# Tuning a minibinder against a cysteine metabolism repressor

The target is a cysteine metabolism repressor from Bacillota, or possibly one domain of it. The site lies in the N-terminal part of the sequence and combines helical surfaces with adjoining loops. The binder is a helical minibinder of 73 residues.

Target sequence: MRISTKGRYALMVLIDLAEQGQEKPVSLRSVAERQGISEKYLEGIVARLVAADLVDSIRGKYGGYRLSKAPEEYTIIEILLATEESMAIISTLDEGVSTDAVINERTVGFWAGLQNYIHDYLGSVTLQDVIDGTYAKLDTKYDNWDGSI

Starting binder: SPLSPFMFRNNLPALIGLLEEGDEEGAQDLLADAPDEDLEKFINSPELTDELREMLKEVVKKVKEKRAAEAAQ

Predicted complex (target, then binder):
Amino acid sequence: MRISTKGRYALMVLIDLAEQGQEKPVSLRSVAERQGISEKYLEGIVARLVAADLVDSIRGKYGGYRLSKAPEEYTIIEILLATEESMAIISTLDEGVSTDAVINERTVGFWAGLQNYIHDYLGSVTLQDVIDGTYAKLDTKYDNWDGSI
Amino acid sequence: SPLSPFMFRNNLPALIGLLEEGDEEGAQDLLADAPDEDLEKFINSPELTDELREMLKEVVKKVKEKRAAEAAQ
């Protein structure tokens, strides 16, 4: 699993929209200027975010883009699933791989465990957490481990 | 026109990533509105490997072909 350039800049766009406020639409040109990235490139990213219902497109003279919900309501995993071709850590865990290929790979259970840990982390971090820098603070609801490792 | 600071701040890191990923369409979109002067500065960037520079030359060729086709309409 490698986070693509598209995924990284999609996250950056969402952060920029959040920082401009959620009530007024934001022009894509202004995002491009603030972030120092090609507007044409951002058009493709934003189109994908709109198609995934992560961003609202507002038509008209005072139109633009805005977040579809509050920044604390986005998980990082849902953002990356909208932009990444695959979130599998190894190709055997990709969507559409045969059950026989999966069960015949001796170490697949080990890799699936690592993938689940990564996906749980990304599901526990919100867009607001990234903005605030609080993403290093994982709060696990299932931690009844008594320290026996 | 003079080189825009925006074309070098995040566009070079983005371009390198897109080329490494084989995302030619993304790279073409990134460069779609870059002046020829900026395209040459990207090609000559010391941060590019020889392999990435050759990939970039092909992308730039396609960008220029698309511009020429649009100008002829």
């Amino acid at each position: 699993m490698r986070i693509s350039t598209k995924g990284r800049y999609a996250l950056m766009v969402l952060i920029d929209l959040a920082e401009q406020g959620q009530e007024k639409p934001v022009s894509l040109r202004s995002v491009a200027e603030r972030q120092g990235i090609s507007e044409k490139y951002l058009e493709g990213i934003v189109a994908r975010l709109v198609a995934a219902d992560l961003v609202d497109s507002i038509r008209g003279k005072y139109g633009g883009y805005r977040l579809s919900k509050a920044p604390e309501e986005y998980t990082i995993i849902e953002i990356l699933l909208a932009t990444e071709e695959s979130m599998a850590i190894i190709s055997t865990l990709d969507e559409g791989v045969s059950t026989d290929a999966v069960i015949n790979e001796r170490t697949v259970g080990f890799w699936a465990g690592l993938q689940n840990y990564i996906h749980d982390y990304l599901g526990s971090v919100t867009l607001q957490d990234v903005i605030d820098g609080t993403y290093a603070k994982l709060d696990t609801k299932y931690d009844n481990w008594d320290g026996s490792i | 026109s003079p080189l825009s600071p925006f074309m070098f701040r995040n566009n070079l890191p983005a371009l390198i990533g897109l080329l490494e990923e084989g995302d030619e369409e993304g790279a073409q979109d990134l460069l779609a509105d870059a002046p020829d002067e900026d395209l040459e500065k990207f090609i000559n960037s010391p941060e590019l490997t020889d392999e990435l520079r050759e990939m970039l030359k092909e992308v730039v060729k396609k960008v220029k072909e698309k511009r020429a086709a649009e100008a002829a309409q």

All structures here are computed, and every effect comes from comparing predicted interfaces, with nothing measured.

At the start, the binder's first helix runs from target Gln35 and Gly36, past Tyr9, to Thr5 and Arg2. Its second helix meets target Ile37, Ser38, Lys40 and Tyr41. Each step changes the binder and is compared with the baseline, the best design so far.

## Step 1: p.Asn10Arg and p.Leu18Phe

Together, p.Asn10Arg and p.Leu18Phe are expected to reduce affinity sharply, and both are discarded. In the baseline's first helix, Asn10 hydrogen-bonds to the backbone of target Gln35 and rests against Gly36, while Leu18 lies against target Thr5 and Tyr41. The variant cannot be placed reliably on the target. Both new side chains are larger, so crowding is plausible, but neither can be singled out.

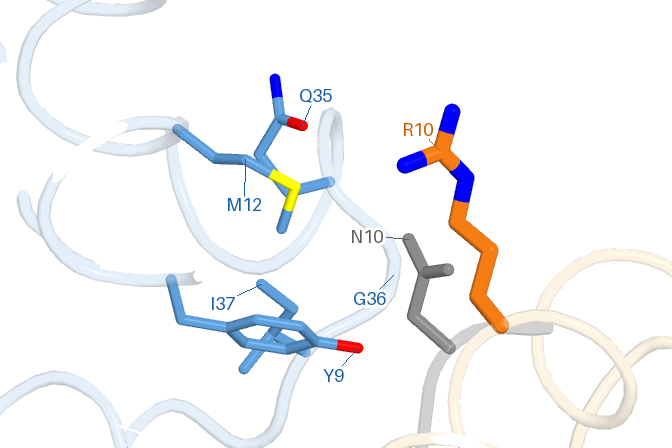
The p.Asn10Arg change near target Gln35, Gly36 and Ile37, with the old side chain gray, the new one orange and target residues blue. These views use one predicted model apiece and draw its polar contacts as dashes; the description keeps to bonds found in a majority of the models.

## Step 2: p.Met7Gln

With p.Met7Gln, predicted affinity rises, and the variant becomes the baseline. Met7, in the first helix, has no stable target contact, and Gln7 only grazes target Gly36. Binder Asn10 loses its hydrogen bond to target Gln35, and binder Leu30 loses contact with target Ile37. These contacts do not explain the gain, although a polar amide may suit a partly exposed position better than methionine.

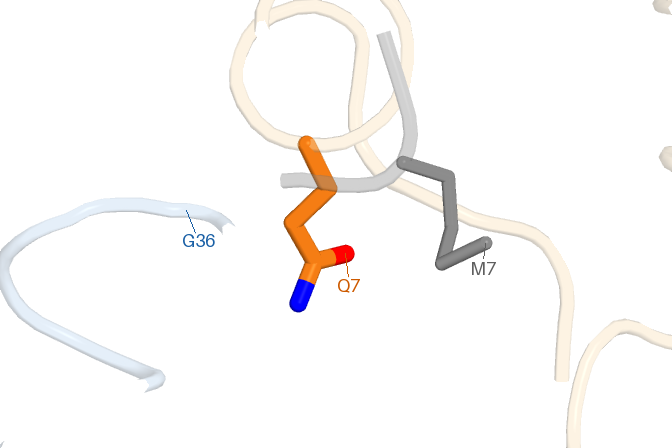
The p.Met7Gln change beside target Gly36.

## Step 3: p.Leu18Ile and p.Asp29Ala

The pair p.Leu18Ile and p.Asp29Ala comes out ahead in the prediction, and both changes enter the baseline. Ile18 keeps leucine's contacts with target Thr5 and Tyr41. In the second helix, Ala29 retains the backbone hydrogen bond to target Ser38 and the contact with Lys40, but gives up aspartate's contact with Tyr41. Binder Asp23, in the connecting loop, gains a salt bridge to target Lys6. A small shift in fit may allow this bridge, though the credit cannot be divided between the changes.

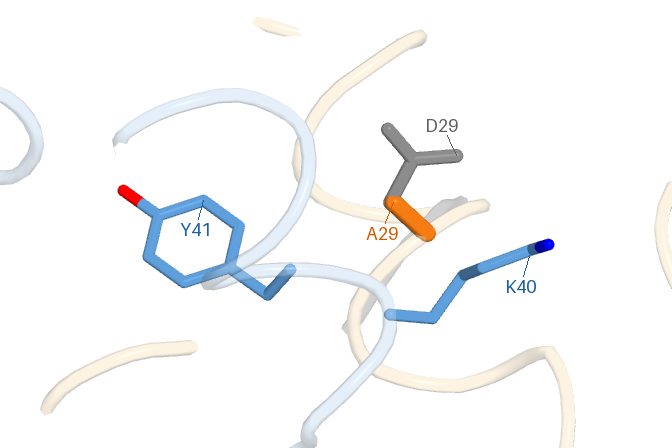
The p.Asp29Ala change beside target Lys40 and Tyr41.

## Step 4: p.Ala29Ser

Predicted affinity holds steady with p.Ala29Ser, so alanine stays. Serine makes the same backbone hydrogen bond to target Ser38 and the same contact with Lys40. Its hydroxyl finds no new partner on the target.

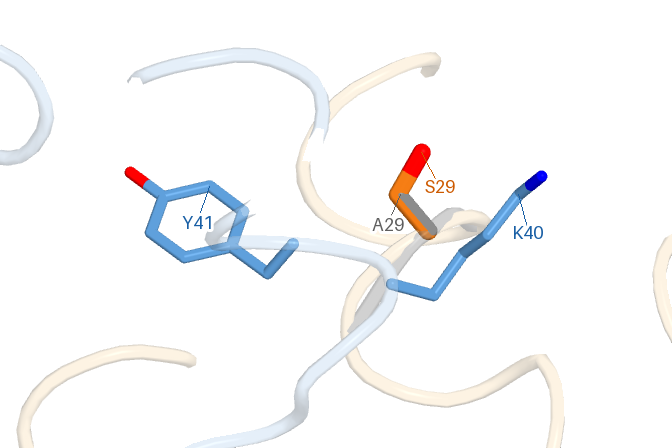
The p.Ala29Ser change beside target Lys40 and Tyr41.

## Step 5: p.Glu21Asp

The change p.Glu21Asp is expected to enhance affinity and joins the baseline. Glu21, at the end of the first helix, touches target Ser4 and Thr5 and hydrogen-bonds to both the backbone and side chain of Thr5. Asp21 no longer packs against Thr5, but keeps the hydrogen bonds and the Ser4 contact and adds a salt bridge to target Arg2. Binder Gly17 also gains a backbone hydrogen bond to target Thr5. Removing one methylene probably positions the carboxylate better and lets the helix sit closer.

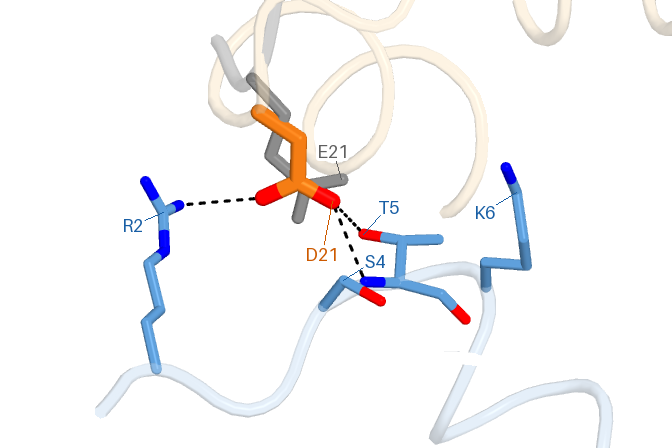
The p.Glu21Asp change among target Arg2, Ser4, Thr5 and Lys6.

## Step 6: p.Glu58Asp

Introducing p.Glu58Asp leaves predicted affinity about the same, and the baseline stands. Neither residue at this position in the fourth helix contacts the target consistently. Shortening an acidic side chain here has no interface geometry to improve.

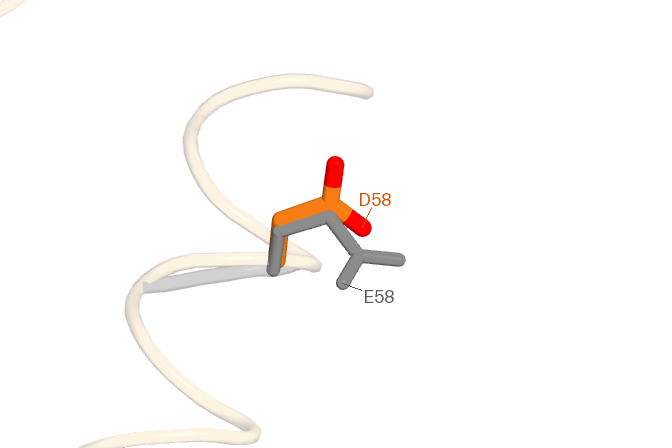
The p.Glu58Asp change, with no target residue close enough to draw.

## Step 7: p.Ile18Arg and p.Asp23Gly

Combining p.Ile18Arg with p.Asp23Gly makes predicted affinity fall steeply, so neither is kept. No dependable binding pose emerges. Arginine puts a long, charged side chain where isoleucine meets target Thr5 and Tyr41, while glycine removes the carboxylate that pairs with target Lys6. Either could be responsible, and both make the binder more positive near a basic part of the target.

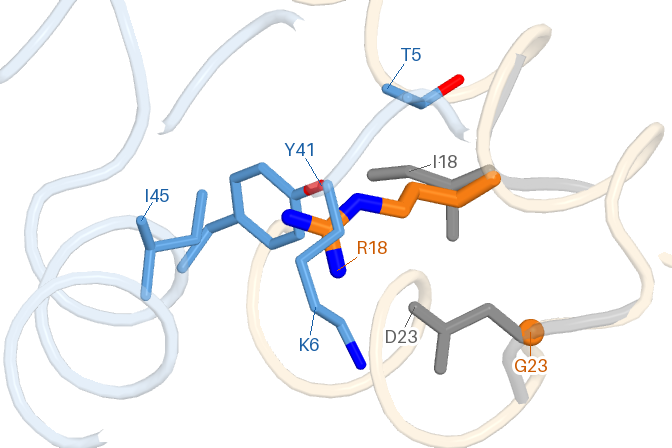
The p.Ile18Arg and p.Asp23Gly variant laid onto the earlier design's pose, near target Thr5, Lys6, Tyr41 and Ile45.

## Step 8: p.Phe6Met

The p.Phe6Met variant comes out behind in the prediction and is set aside. Phe6, early in the first helix, lies across target Arg34, Gln35 and Gly36, whereas methionine only brushes Glu33 and Gly36. Binder Asn10 trades its contact with target Gly36 for a hydrogen bond to the Gln35 backbone. A flat ring probably covers this stretch better than a flexible chain.

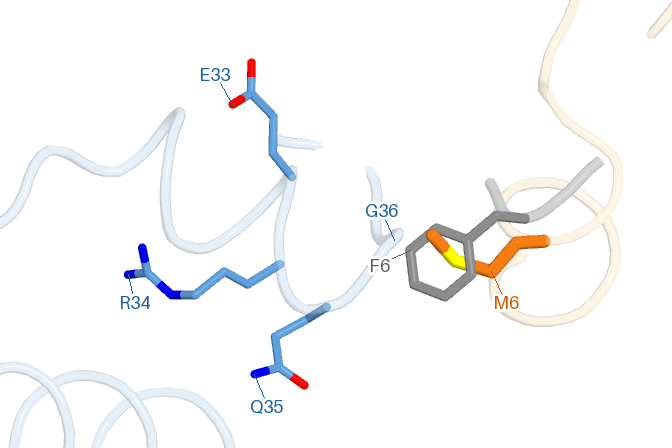
The p.Phe6Met change beside target Glu33, Arg34, Gln35 and Gly36.

## Step 9: p.Lys41Ala

A large drop in predicted affinity follows p.Lys41Ala, and lysine is retained. This position in the third helix has no lasting target contact with either residue, yet binder Phe6 loses its contacts with target Arg34, Gln35 and Gly36. The effect appears indirect, perhaps through the way the binder's fold holds its first helix.

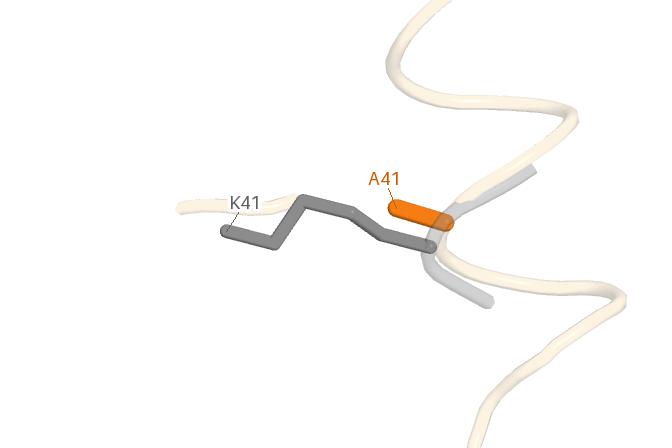
The p.Lys41Ala change, with no target residue within drawing range.

## Step 10: p.Leu30Ile

The change p.Leu30Ile is roughly neutral in the prediction, so leucine remains. In the second helix, both isomers lie against target Ser38 and Tyr41. Position 30 loses its backbone hydrogen bond to Ser38, while binder Ala29 gains contact with target Tyr41. The loss and gain may offset each other.

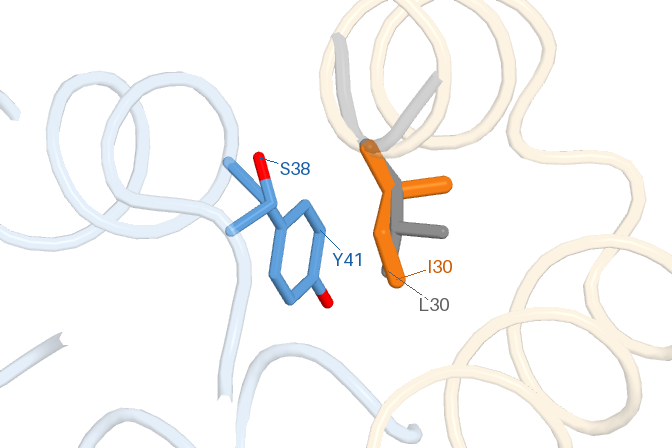
The p.Leu30Ile change against target Ser38 and Tyr41.

## Step 11: p.Asp21Gln

Predicted affinity falls sharply with p.Asp21Gln, which is rejected. Aspartate pairs with target Arg2 and hydrogen-bonds to Thr5, whereas the glutamine variant has no trustworthy pose. Glutamine is about as long as the glutamate that this position previously accommodated, so the missing negative charge is the likelier cause.

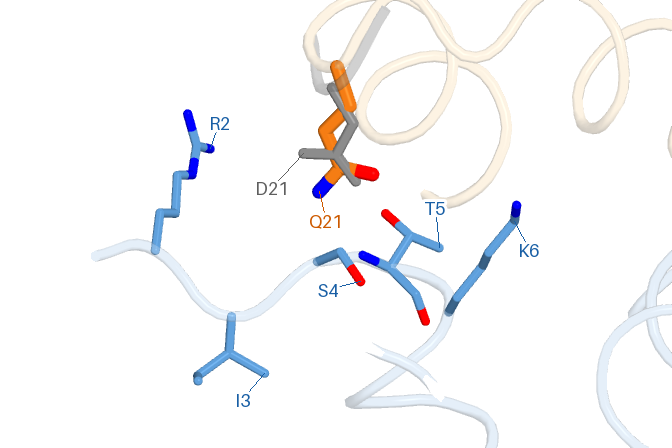
The p.Asp21Gln change near target Arg2, Ser4, Thr5 and Lys6.

## Step 12: p.Ala29Gly

The change p.Ala29Gly is expected to reduce affinity, and the baseline keeps alanine. The backbone hydrogen bond to target Ser38 survives, but the contact with Lys40 disappears along with the methyl group. Glycine may also loosen the second helix, since it allows more backbone freedom.

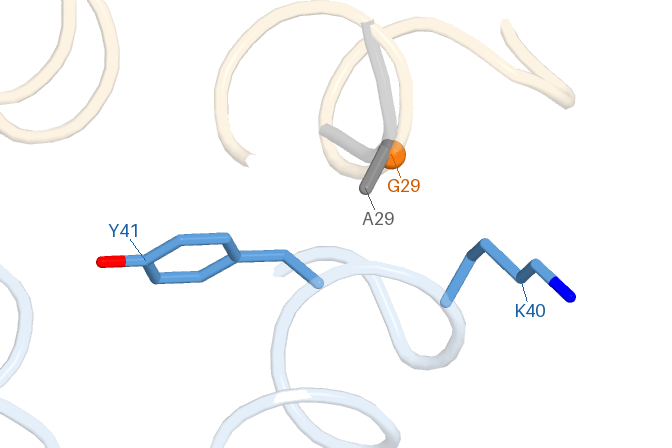
The p.Ala29Gly change beside target Lys40 and Tyr41.

## Step 13: p.Gln7Ile

With p.Gln7Ile, the design comes out far behind in the prediction, so glutamine stays. The light contact with target Gly36 vanishes, and neighboring residues rearrange. Binder Phe6 exchanges target Gln35 for Glu33, and binder Asn10 and Asn11 lose their interactions with target Gly36. New hydrogen bonds from binder Arg9 and Asn10 to the backbone of target Arg34 and Gln35 do not compensate. Both methionine and isoleucine trail glutamine, suggesting a preference for polarity, and isoleucine's branching may also disturb the helix.

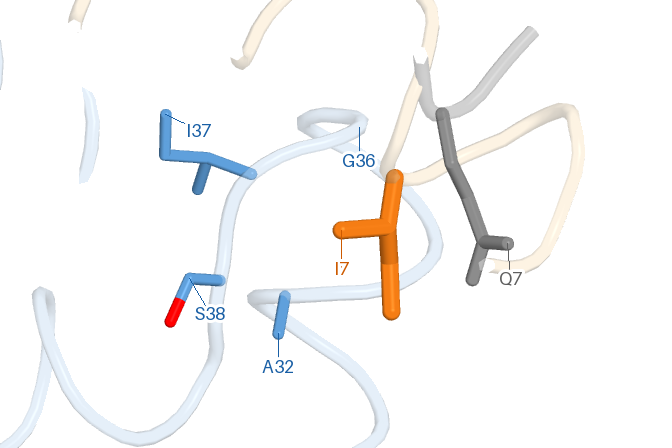
The p.Gln7Ile change near target Ala32, Gly36, Ile37 and Ser38.

## Step 14: p.Phe6Val

Making p.Phe6Val is expected to reduce affinity greatly, and the change is dropped. Valine holds none of the ring's contacts with target Arg34, Gln35 and Gly36. Farther along the helix, binder Gly17 loses its hydrogen bond to target Thr5. Phenylalanine, methionine and valine rank in order of size, consistent with a need to reach and cover this surface.

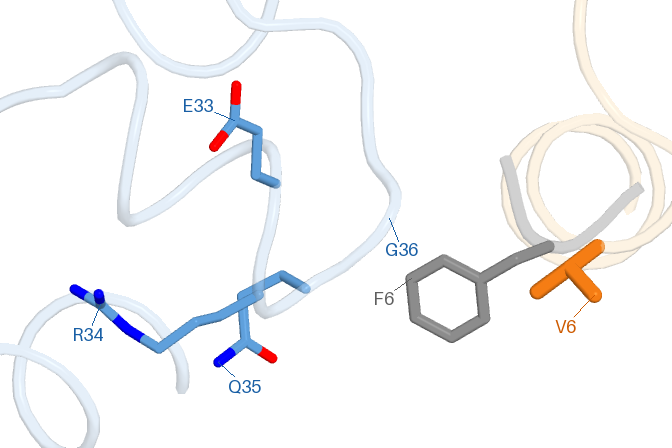
The p.Phe6Val change beside target Glu33, Arg34, Gln35 and Gly36.

## Step 15: p.Pro2Leu

Predicted affinity falls a long way with p.Pro2Leu, leaving the baseline in place. Neither residue in this N-terminal loop stays in contact with the target. Binder Phe6 loses target Arg34, while binder Asn10 regains its hydrogen bond to target Gln35 and binder Leu30 its contact with target Ile37. These shifts hardly explain so large a loss, though proline's rigidity may help orient the first helix.

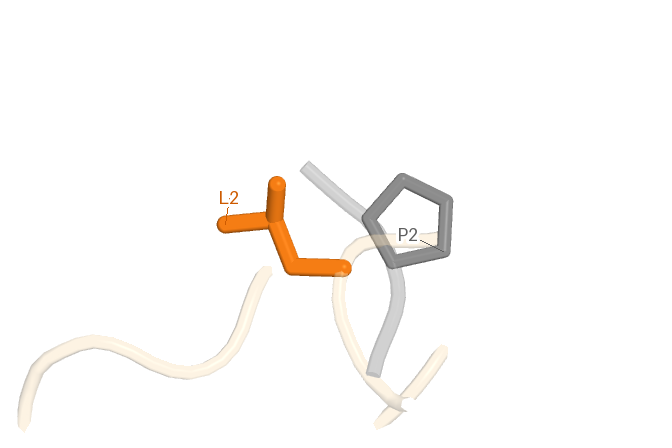
The p.Pro2Leu change, with no target residue near enough to show.

## Step 16: p.Ala32Leu

The prediction for p.Ala32Leu is about level with the baseline, which is kept. Both residues touch target Lys40 from the second helix. Leucine's extra carbons reach no additional target residue, suggesting that there is room here but no pocket to fill.

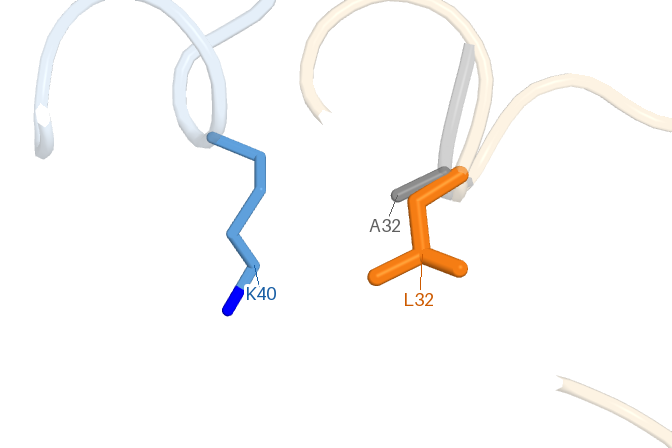
The p.Ala32Leu change beside target Lys40.

## Step 17: p.Gly17Ser

The p.Gly17Ser variant comes out well behind in the prediction and is not adopted. In the first helix, serine keeps glycine's backbone hydrogen bond to target Thr5, presses against that residue, and adds hydrogen bonds to Thr5 and Arg8. However, binder Phe6 loses contact with target Arg34. Even a small side chain may shift a closely seated helix, so added hydrogen bonds need not mean a better fit.

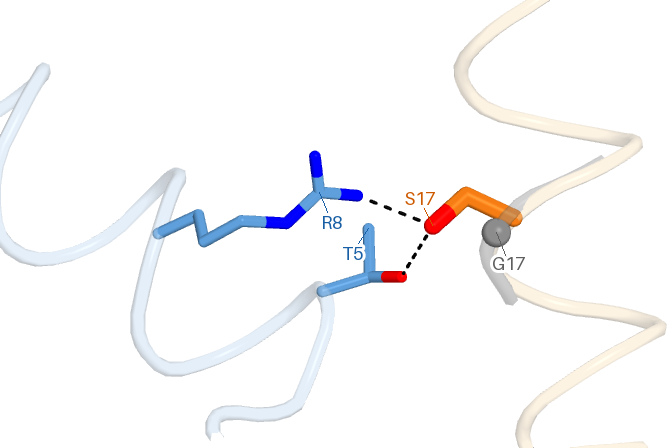
The p.Gly17Ser change beside target Thr5 and Arg8.

## Step 18: p.Glu20Asp

Predicted affinity is essentially unchanged by p.Glu20Asp, and glutamate remains. In the baseline, Glu20 only skims target Arg2 from the first helix, whereas aspartate forms a salt bridge with it. Binder Asp21 already pairs with this arginine, which may leave little for a second carboxylate to add.

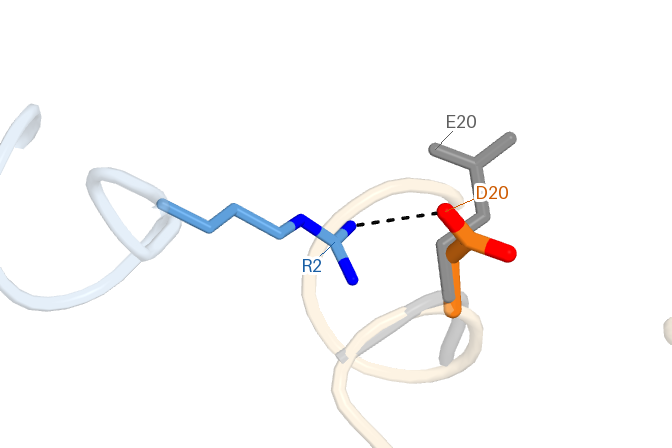
The p.Glu20Asp change beside target Arg2.

## Step 19: p.Ala29Asn

With p.Ala29Asn, there is no appreciable shift in predicted affinity, so alanine stays. Like alanine and serine, asparagine keeps the backbone hydrogen bond to target Ser38 and the contact with Lys40. The position seems to need a side chain while tolerating several small ones.

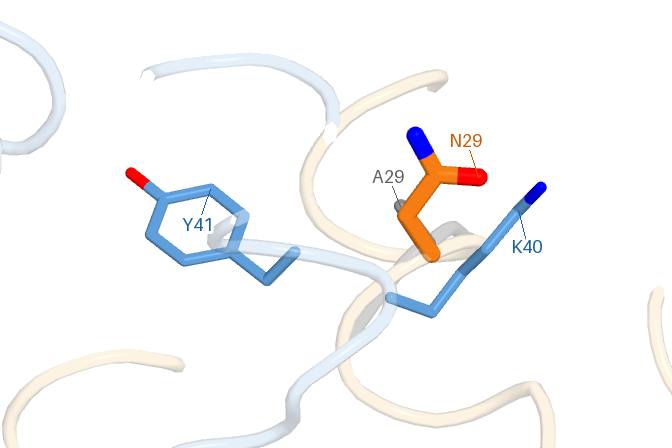
The p.Ala29Asn change beside target Lys40 and Tyr41.

## The resulting design

The best design is the baseline established in step 5, carrying p.Met7Gln, p.Leu18Ile, p.Glu21Asp and p.Asp29Ala. It comes out far ahead of the starting binder in the prediction, and its interface is modelled with confidence.

Final binder: SPLSPFQFRNNLPALIGILEDGDEEGAQALLADAPDEDLEKFINSPELTDELREMLKEVVKKVKEKRAAEAAQ

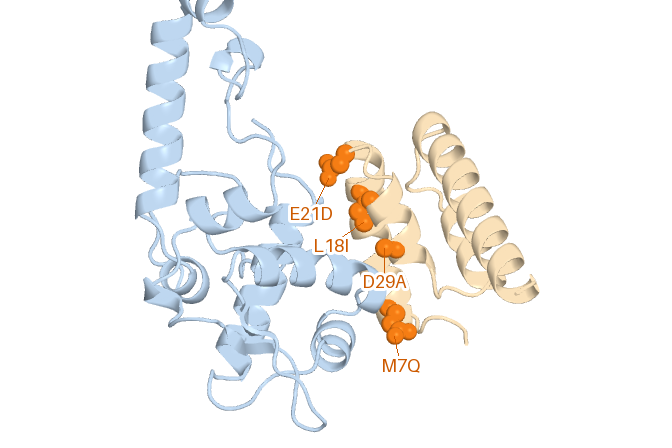
The whole final complex, with the target pale blue, the binder pale orange and side chains that differ from the start as orange spheres.

## What this target wants from a binder

The predictions favor a first helix held at both ends. At one end, the aromatic ring of binder Phe6 covers target Arg34 to Gly36, with polar Gln7 beside it and Asn10 and Asn11 following the target loop. At the other, the short, acidic Asp21 engages target Arg2 and Thr5, and binder Asp23 pairs with target Lys6. Between them, binder Ala14 meets target Tyr9, and glycine at position 17 appears to allow a close approach to target Thr5.

Aliphatic side chains at binder positions 18 and 30 lie against target Tyr41, with leucine and isoleucine about equal at 30. Position 29 favors a small residue other than glycine to touch target Lys40 while its backbone bonds to Ser38. Binder positions 20, 32 and 58 tolerate the changes tried without benefit.

The predictions disfavor smaller, nonaromatic residues at binder position 6, hydrophobic ones at 7, serine at 17 and loss of the charge at 21. Larger residues at 10 and 18, and glycine at 23, are suspect but were tried only in pairs. Finally, the predictions favor keeping binder Pro2 and Lys41, which seem to support the interface without being part of it.